Substitutions in a nanobody against a twin-arginine translocation pathway signal protein

The nanobody covers a surface of loops and helical segments on a twin-arginine translocation pathway signal protein from Sphingomonadales. This surface offers an adjacent tryptophan and tyrosine, along with arginines, histidines and a glutamate.

Target sequence: MQDIIDTPVNRRGLLGAGIFGGLALAAGGTSVAAPLIPAPRLRPEVRQRALAAMSRHIGRIKHRDLIGICDFDDPSATPRFHLLDVASGKVDSLLVAHGRGSDPAHTGWLKRFSNEVGSAASSSGAFVTAEEYYGNHGRSRRIDGLDPTNSNARSRAVVIHGAWYAERQMIAQHGKLGRSEGCFAFGSSDLAQVMARLGPGRLIYADKVDRA

Starting nanobody: EVQLVESGGRLVRTGGSLRLSCAASGYTGNVLHEGWFRQAPGKEREVVAAIDVSDGLTWYADSVKGRFTISRDNAKNTVYLQMNSLKPEDTAVYYCARDVRIRLPSGGFGFKFYWGQGTQVTVSS

The predicted pose of the binder on its target:
Amino acid sequence: MQDIIDTPVNRRGLLGAGIFGGLALAAGGTSVAAPLIPAPRLRPEVRQRALAAMSRHIGRIKHRDLIGICDFDDPSATPRFHLLDVASGKVDSLLVAHGRGSDPAHTGWLKRFSNEVGSAASSSGAFVTAEEYYGNHGRSRRIDGLDPTNSNARSRAVVIHGAWYAERQMIAQHGKLGRSEGCFAFGSSDLAQVMARLGPGRLIYADKVDRA
Amino acid sequence: EVQLVESGGRLVRTGGSLRLSCAASGYTGNVLHEGWFRQAPGKEREVVAAIDVSDGLTWYADSVKGRFTISRDNAKNTVYLQMNSLKPEDTAVYYCARDVRIRLPSGGFGFKFYWGQGTQVTVSS
């Protein structure tokens, strides 16, 4: 008796003319195809605004080869935090939670920004990454606001941190992520990538470009 | 000041059930999330189940989804973990936790996690 050589997904398919099972007899018949999930895209208008922010704040940005770009016009269920390699144009897209003050009804859509202390809202504009620390959320990175729209980021303790409510399982269970208190909150594997690539002295740009 | 006290951990057989309770006392301010974490020997503490206090939405680790249920009793200030179809790999110390929003002297806000002391769950083959 031959061992099954195929992967768990397709145990009949790989070796010999020995693909067997009643399913193989259904020539031309296919099981229901899984829907393709389109790759998230960094919208050109958001990219252009992020590059303009780099130019405006060039004296505060030490490393210009990689930009973090958050498109808050996308819902939390969409990978909307983009790591843009400036030279190649390559983009890696990650899930990120937004602040509960920006989405009080928890729709999964950011409705507004705020810079106000106590708002629990996400802020728009340019940030520069700063020091790493370990706190109650584990490994975290402070960020400083560079624009009037986010000038209170440090005093509000707006940081990059990990959160269970930013894990992909939230999307499977609820169609949306949980909410932060205004921080950029990531699931554990995404946080590891962000912390490794967005070291200190790097730009993050956050915006909501499509008004309605 | 805030104290979280877990109860209900014990030895059970594979396939059995347990209900853990976490009673909170003291001032408990603006609670954002409540959750259950576990730590097996030689492993890091991991979140098992959580609930957003403001809207009641729940989250479960993939390893326990469909078997465990988190719930709250607001009147008793108590959170529960119902654990069904227990497996040997569920053996761990279980901790409850609260994620609380606090006001900083600067006028901003921050987070504070409160942890219970843990309760042992042992699932025998």

All structures and changes in binding described here come from computation, not experiment. Residues are numbered sequentially along each chain, not by an antibody scheme. Every substitution is in the nanobody, whose binding loops are CDR1, CDR2 and CDR3. Each mutant is made from and compared with the working design, the best so far.

1. The mutant p.Asp55His + p.Leu57Asn alters CDR2, where Asp55 hydrogen-bonds to target His106 and forms a salt bridge with target Arg179, while Leu57 rests against target His174. The pair is predicted to be very harmful and is discarded. No reliable binding arrangement emerges, perhaps because a charge pair and a nonpolar contact go together.

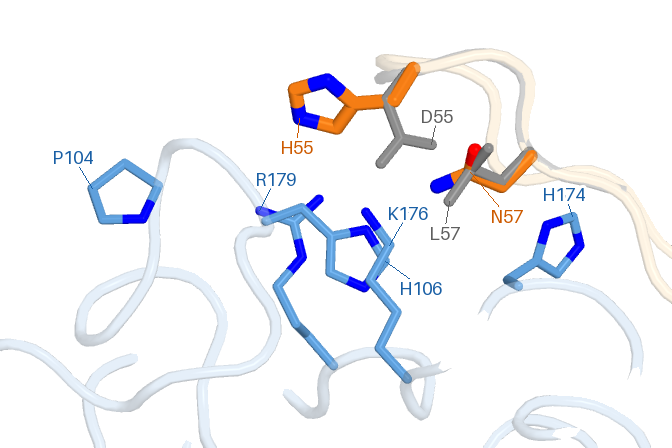
p.Asp55His + p.Leu57Asn laid onto the earlier pose near target His106, His174 and Arg179, with old side chains gray, new ones orange and target residues blue. Throughout, dashed lines are the polar contacts of just the one model drawn; the text follows the consensus of the predictions, so the two can differ.

2. In CDR3, p.Gly107Leu + p.Lys112Tyr replaces residues that only graze target Val117 and Asn136, respectively. The change is predicted to be harmless but no help, so the working design stays. The nanobody shifts, and its Phe111 loses contact with target His137. Leu107 finds no lasting partner and Tyr112 merely brushes target Thr7 and Asn136, so the added bulk probably buries little surface.

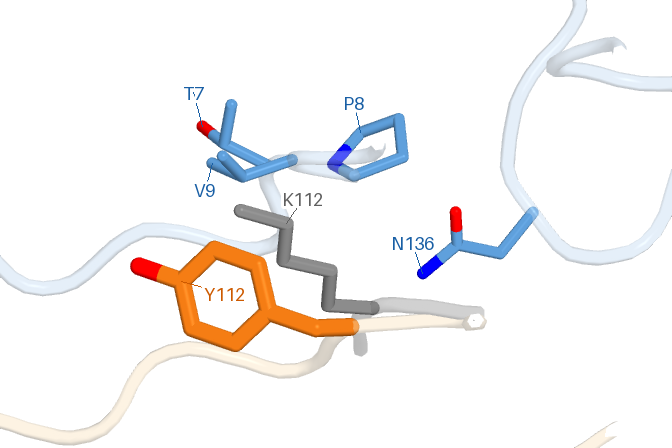
p.Lys112Tyr near target Thr7 and Asn136, with the old binder laid onto the new pose.

3. With p.Asp52Ser + p.Thr58His, the nanobody gives up an aspartate salt-bridged to target Arg100 and Arg179, and a threonine whose backbone bonds to target His174. This is expected to reduce affinity sharply and is rejected. The complex cannot be modelled with confidence. Since histidine retains the backbone groups, the lost charge is the likelier cause.

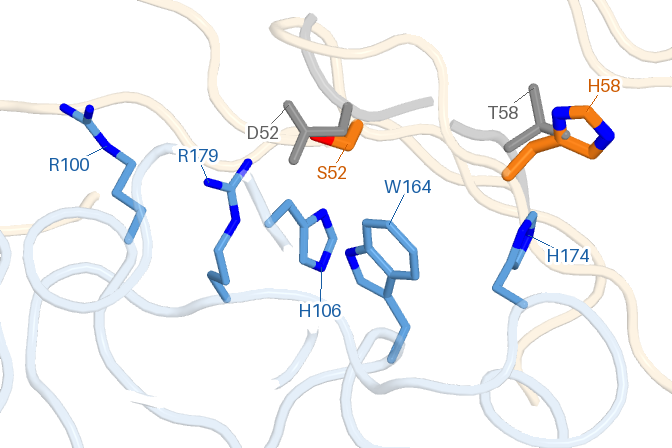
p.Asp52Ser + p.Thr58His beside target Arg100, His174 and Arg179.

4. The substitutions p.Pro105Ala + p.Phe109Tyr affect a proline without a stable target contact and a ring lying against target Gly118. They are predicted to leave binding about the same and are not kept. In a shifted pose, Tyr109 meets target Val117 as well as Gly118, an extension that apparently adds little.

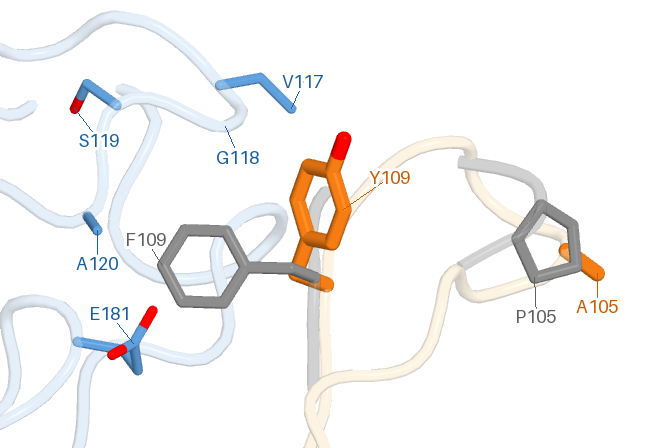
p.Pro105Ala + p.Phe109Tyr with target Val117, Gly118 and Ser119.

5. Both residues replaced in p.Leu32Trp + p.Phe111Tyr lean on target Glu181. The mutant is predicted to diminish binding and is dropped. Trp32 reaches target Arg100 as well as Glu181, and Tyr111 hydrogen-bonds to that glutamate. These gains do not explain the result, though the altered pose suggests that the larger side chains fit awkwardly.

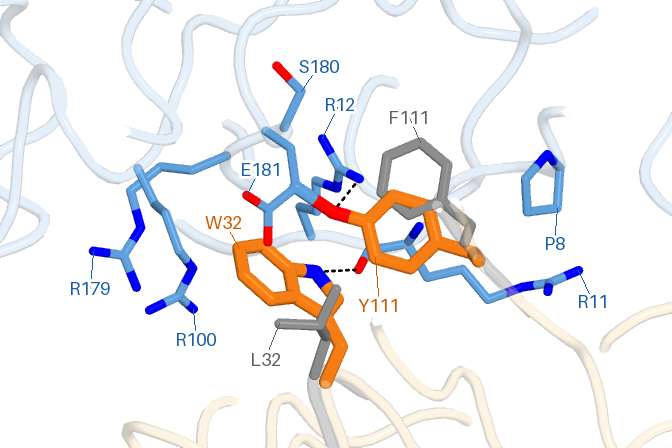
p.Leu32Trp + p.Phe111Tyr around target Arg100 and Glu181.

6. In p.Gly107Phe + p.Phe109Tyr, the original glycine skims target Val117 and the original phenylalanine covers target Gly118. Affinity is expected to remain similar, and the working design is unchanged. The pose moves and Tyr109 contacts both target residues, but Phe107 hardly reaches the valine. This edge of the interface seems tolerant.

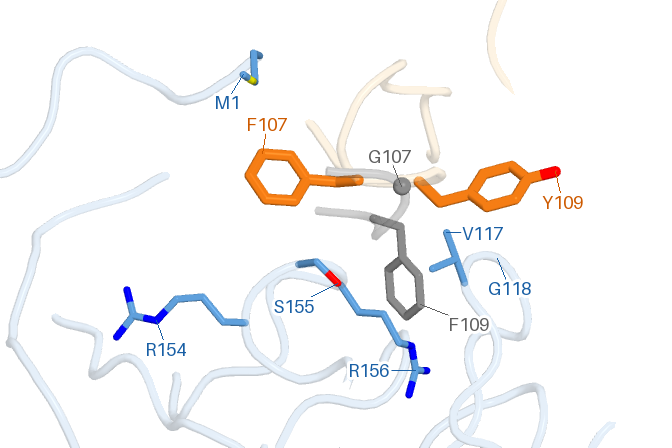
p.Gly107Phe + p.Phe109Tyr near target Val117 and Gly118, with the old binder laid onto the new pose.

7. The mutant p.Leu32Lys + p.Trp59Val changes the leucine beside target Glu181 and a tryptophan spanning target Trp164, Gln169 and Met170. It is predicted to diminish binding severely and is set aside. No dependable pose is found. Valine probably cannot fill the space of an indole ring, and lysine may also be unwelcome near the target's arginines.

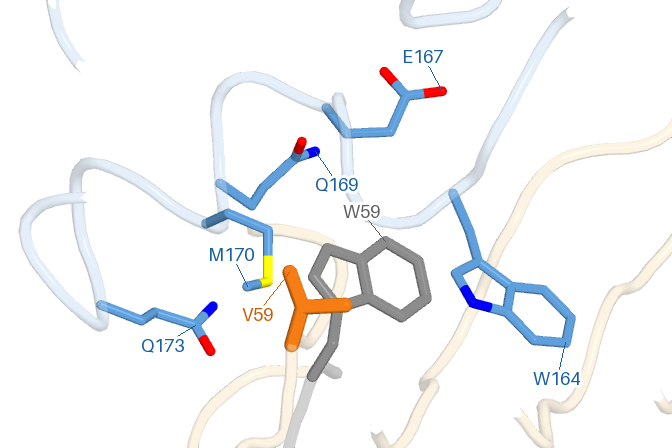
p.Trp59Val facing target Trp164, Gln169 and Met170.

8. In p.Ala50Ile + p.Asp52Glu, larger residues replace the alanine against target Trp164 and the aspartate paired with target Arg100 and Arg179. The combination is predicted to be very harmful and is not retained. It yields no trustworthy complex despite conserving the charge, suggesting that isoleucine crowds the tryptophan, that glutamate misplaces the carboxylate, or both.

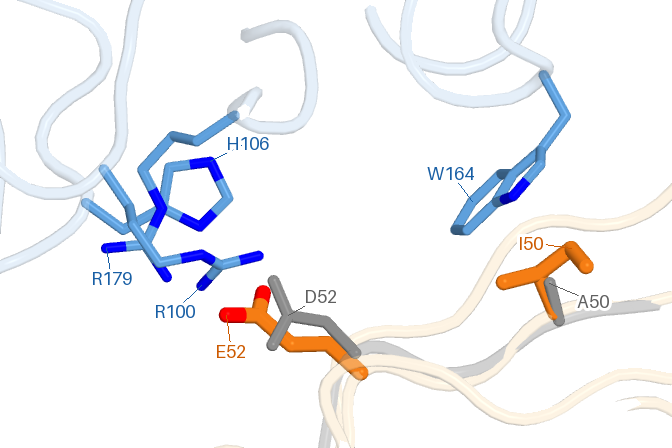
p.Ala50Ile + p.Asp52Glu laid onto the earlier pose beside target Arg100, Trp164 and Arg179.

9. The pair p.His33Tyr + p.Phe111His exchanges a CDR1 ring touching target Trp164 and Tyr165, and a CDR3 ring touching target His137 and Glu181. It is predicted to boost binding and becomes the working design. Tyr33 keeps the aromatic contacts and adds hydrogen bonds to target Arg100 and the backbone of target Arg179. His111 stays against target His137 and bonds through its backbone to target Asn136, while nanobody Ser106 settles against target Ser155. Tyrosine's ring and hydroxyl plausibly suit this mixed aromatic and polar patch, although either substitution could supply the gain.

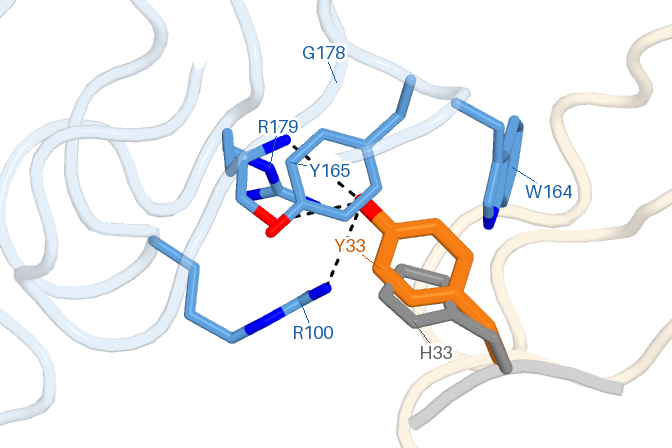
p.His33Tyr among target Arg100, Trp164, Tyr165 and Arg179.

10. The mutant p.Leu32Ala + p.Gly108His shortens a leucine now against target Arg100 and Glu181, and replaces a glycine grazing target Val117 and Ser155. Expected to reduce affinity, it is discarded. Ala32 scarcely reaches its partners, and the nanobody shifts, bringing its Arg101 against target Glu181. His108 contacts target Ser155 and bonds to its backbone, but nanobody Ser106 loses those same interactions. That exchange probably cannot repay the lost leucine packing.

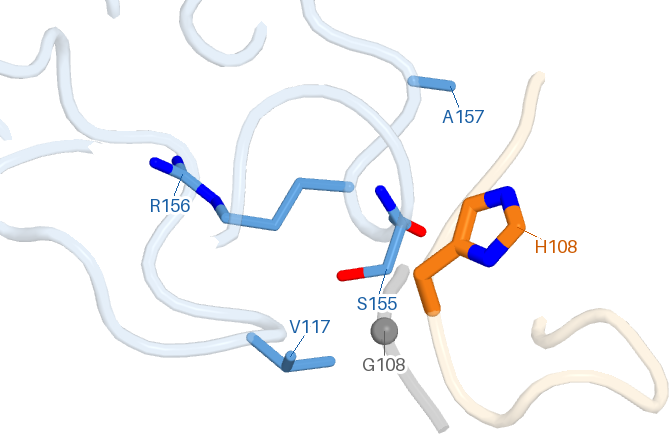
p.Gly108His near target Val117 and Ser155.

11. In p.Asp99Glu + p.His111Pro, the outgoing aspartate brushes target His137, while the outgoing histidine rests on that residue and makes a backbone bond to target Asn136. The pair is predicted to be helpful and is carried forward. In the new pose, Glu99 and Pro111 only lightly touch target Tyr165 and Glu181, respectively. These contacts do not explain the gain, though proline may stiffen CDR3 in a useful shape.

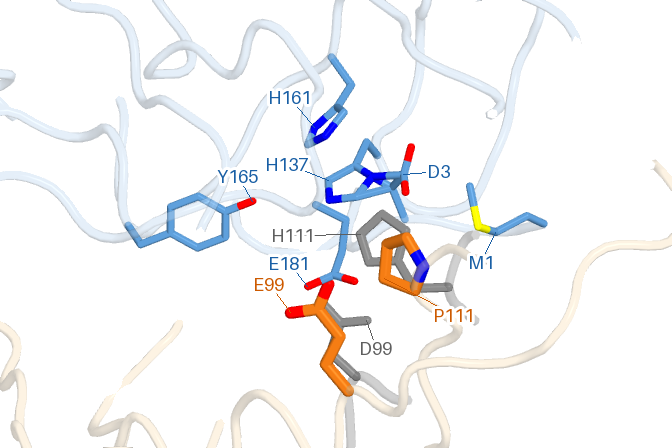
p.Asp99Glu + p.His111Pro with target His137, Tyr165 and Glu181.

12. The substitutions p.Tyr33Ile + p.Trp59Ser remove rings that both contact target Trp164. Tyr33 also engages target Arg100, Tyr165 and Arg179, and Trp59 lies along target Gln169, Met170 and Gln173. The mutant is expected to reduce affinity greatly and is rejected. No convincing pose remains, probably because the smaller side chains cannot reproduce the aromatic packing.

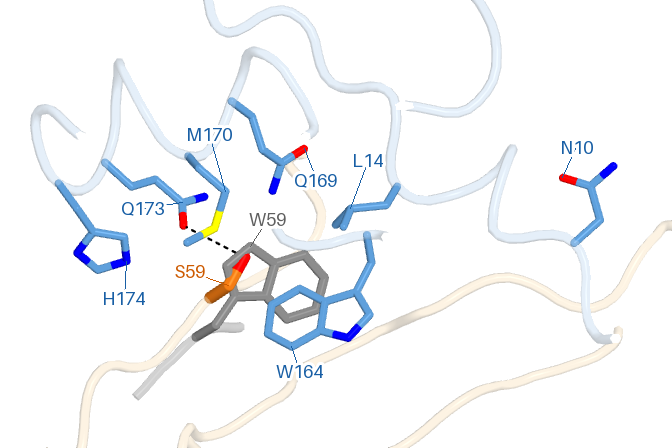
p.Trp59Ser opposite target Trp164, Gln169, Met170 and Gln173.

13. With p.Tyr33Asp + p.Asp52Trp, an aromatic and an acidic position trade character; both original residues bond to target Arg100 and Arg179. This is predicted to be very harmful, and the working design stands. The nanobody cannot be placed reliably. Presumably Asp33 cannot cover target Trp164 and Tyr165, and bulky, neutral Trp52 cannot replace the salt bridges.

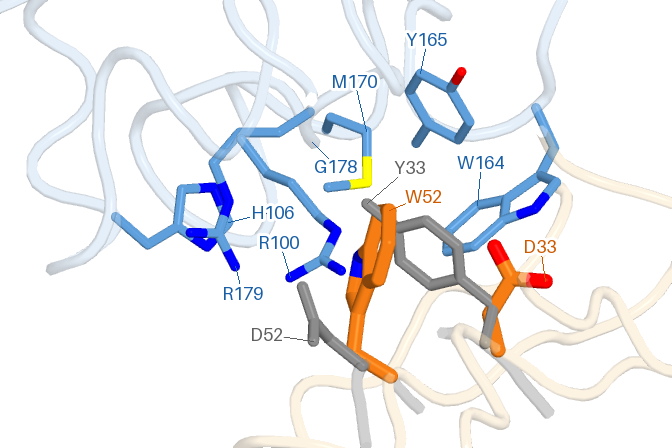
p.Tyr33Asp + p.Asp52Trp amid target Arg100, Trp164, Tyr165 and Arg179.

14. The mutant p.Leu57Ile + p.Pro111Phe alters the leucine on target His174 and the proline skimming target Glu181. It is predicted to diminish binding and is dropped. Ile57 keeps the leucine's contact. In a shifted pose, Phe111 meets target His137, His161 and Glu181 and makes a backbone bond to target Asn136. The richer contacts leave the loss unexplained, but loop shape may matter more here.

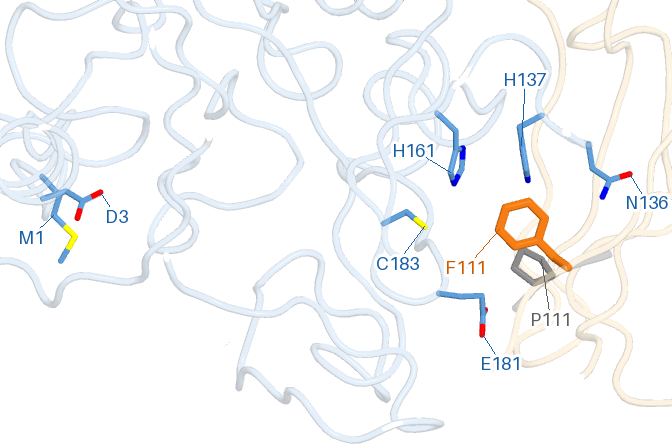
p.Pro111Phe beside target Asn136, His137, His161 and Glu181.

15. In p.Arg101Asp + p.Pro111Trp, the original arginine forms a salt bridge with target Glu181, which the proline just reaches. The pair is predicted to be harmful and is not adopted. The pose changes, and Trp111 lies against target Asn136, His137, Ala157 and Cys183, hydrogen-bonding to the asparagine and histidine. Asp101, however, puts negative charge near target Glu181, and repulsion may outweigh those additions.

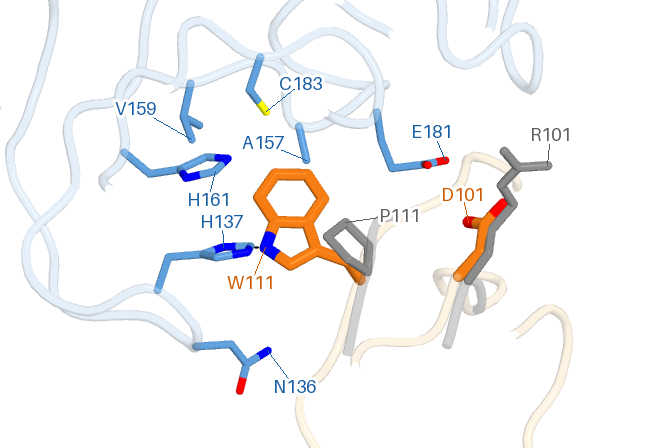
p.Arg101Asp + p.Pro111Trp near target Asn136, His137 and Glu181.

16. The pair p.Arg101Asn + p.Ser106Ile replaces the same salt-bridging arginine and a serine bonded to the backbone of target Ser155. It is expected to reduce affinity, so both original residues stay. The nanobody moves, with Asn101 still against target Glu181 and Ile106 lacking a stable partner. Loss of the charge pair, the hydroxyl bond or both is the likely cause.

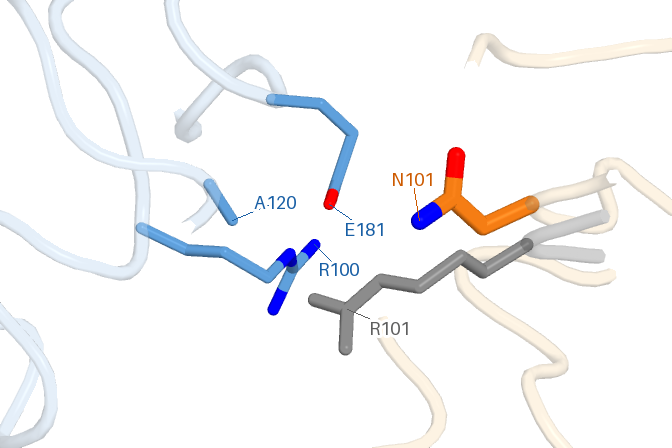
p.Arg101Asn with target Arg100, Ala120 and Glu181.

17. The mutant p.Asp55Asn + p.Phe113Tyr changes the aspartate bonded to target His106 and Arg179, and a phenylalanine grazing target Asn136. It is expected to enhance affinity and becomes the working design. Asn55 keeps the hydrogen bond to target His106 without the salt bridge, while Tyr113 rests on target His137 and hydrogen-bonds to target Trp164. As the pose adjusts, the backbone of nanobody Leu32 bonds to target Arg100, and nanobody Val47 meets target Trp164. The new hydroxyl may anchor CDR3, though neither substitution is tested alone.

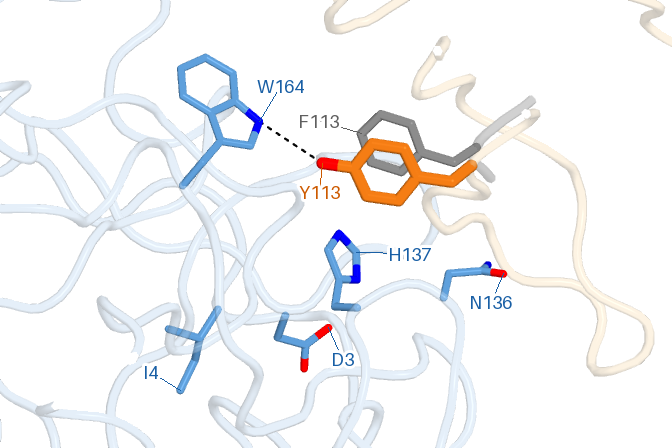
p.Phe113Tyr near target Asn136, His137 and Trp164.

The best design overall is mutant 17, which carries p.His33Tyr + p.Asp55Asn + p.Asp99Glu + p.Phe111Pro + p.Phe113Tyr relative to the start. Together these are predicted to boost binding greatly. In its confidently modelled interface, Glu99 hydrogen-bonds to target His137, and Pro111 lies against target His137 and Glu181 with a backbone bond to target Asn136.

Final nanobody: EVQLVESGGRLVRTGGSLRLSCAASGYTGNVLYEGWFRQAPGKEREVVAAIDVSNGLTWYADSVKGRFTISRDNAKNTVYLQMNSLKPEDTAVYYCAREVRIRLPSGGFGPKYYWGQGTQVTVSS

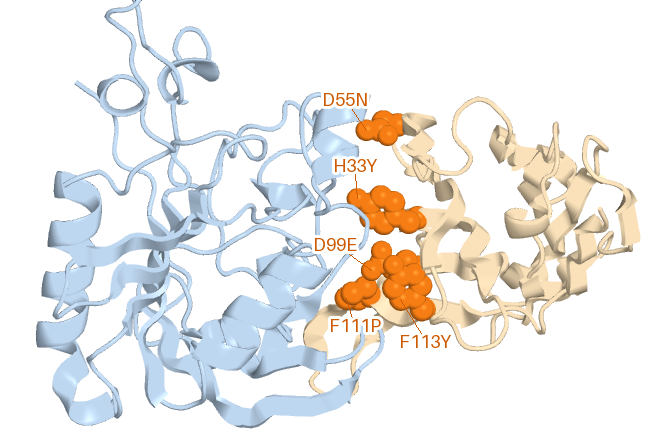
The final complex, with the target pale blue, the nanobody pale orange and side chains that differ from the start as orange spheres.

For this target, the predictions favor a binder that surrounds target Trp164 with tyrosines at 33 and 113, tryptophan at 59 and a small residue at 50. They also favor matched charges, with binder Asp52 facing target Arg100 and Arg179, and binder Arg101 facing target Glu181. Supporting choices in the binder are a medium nonpolar leucine at 32, glutamate at 99, serine at 106 and proline at 111, while a neutral hydrogen-bonding amide suffices at 55. Because substitutions come in pairs, each individual preference is an inference.

The predictions disfavor removing the binder's rings at 33 and 59, changing the length or charge of its Asp52, placing an acid beside target Glu181, or putting a large aromatic at binder position 111. Extra bulk at binder positions 107, 109 and 112 appears tolerated but brings no predicted benefit.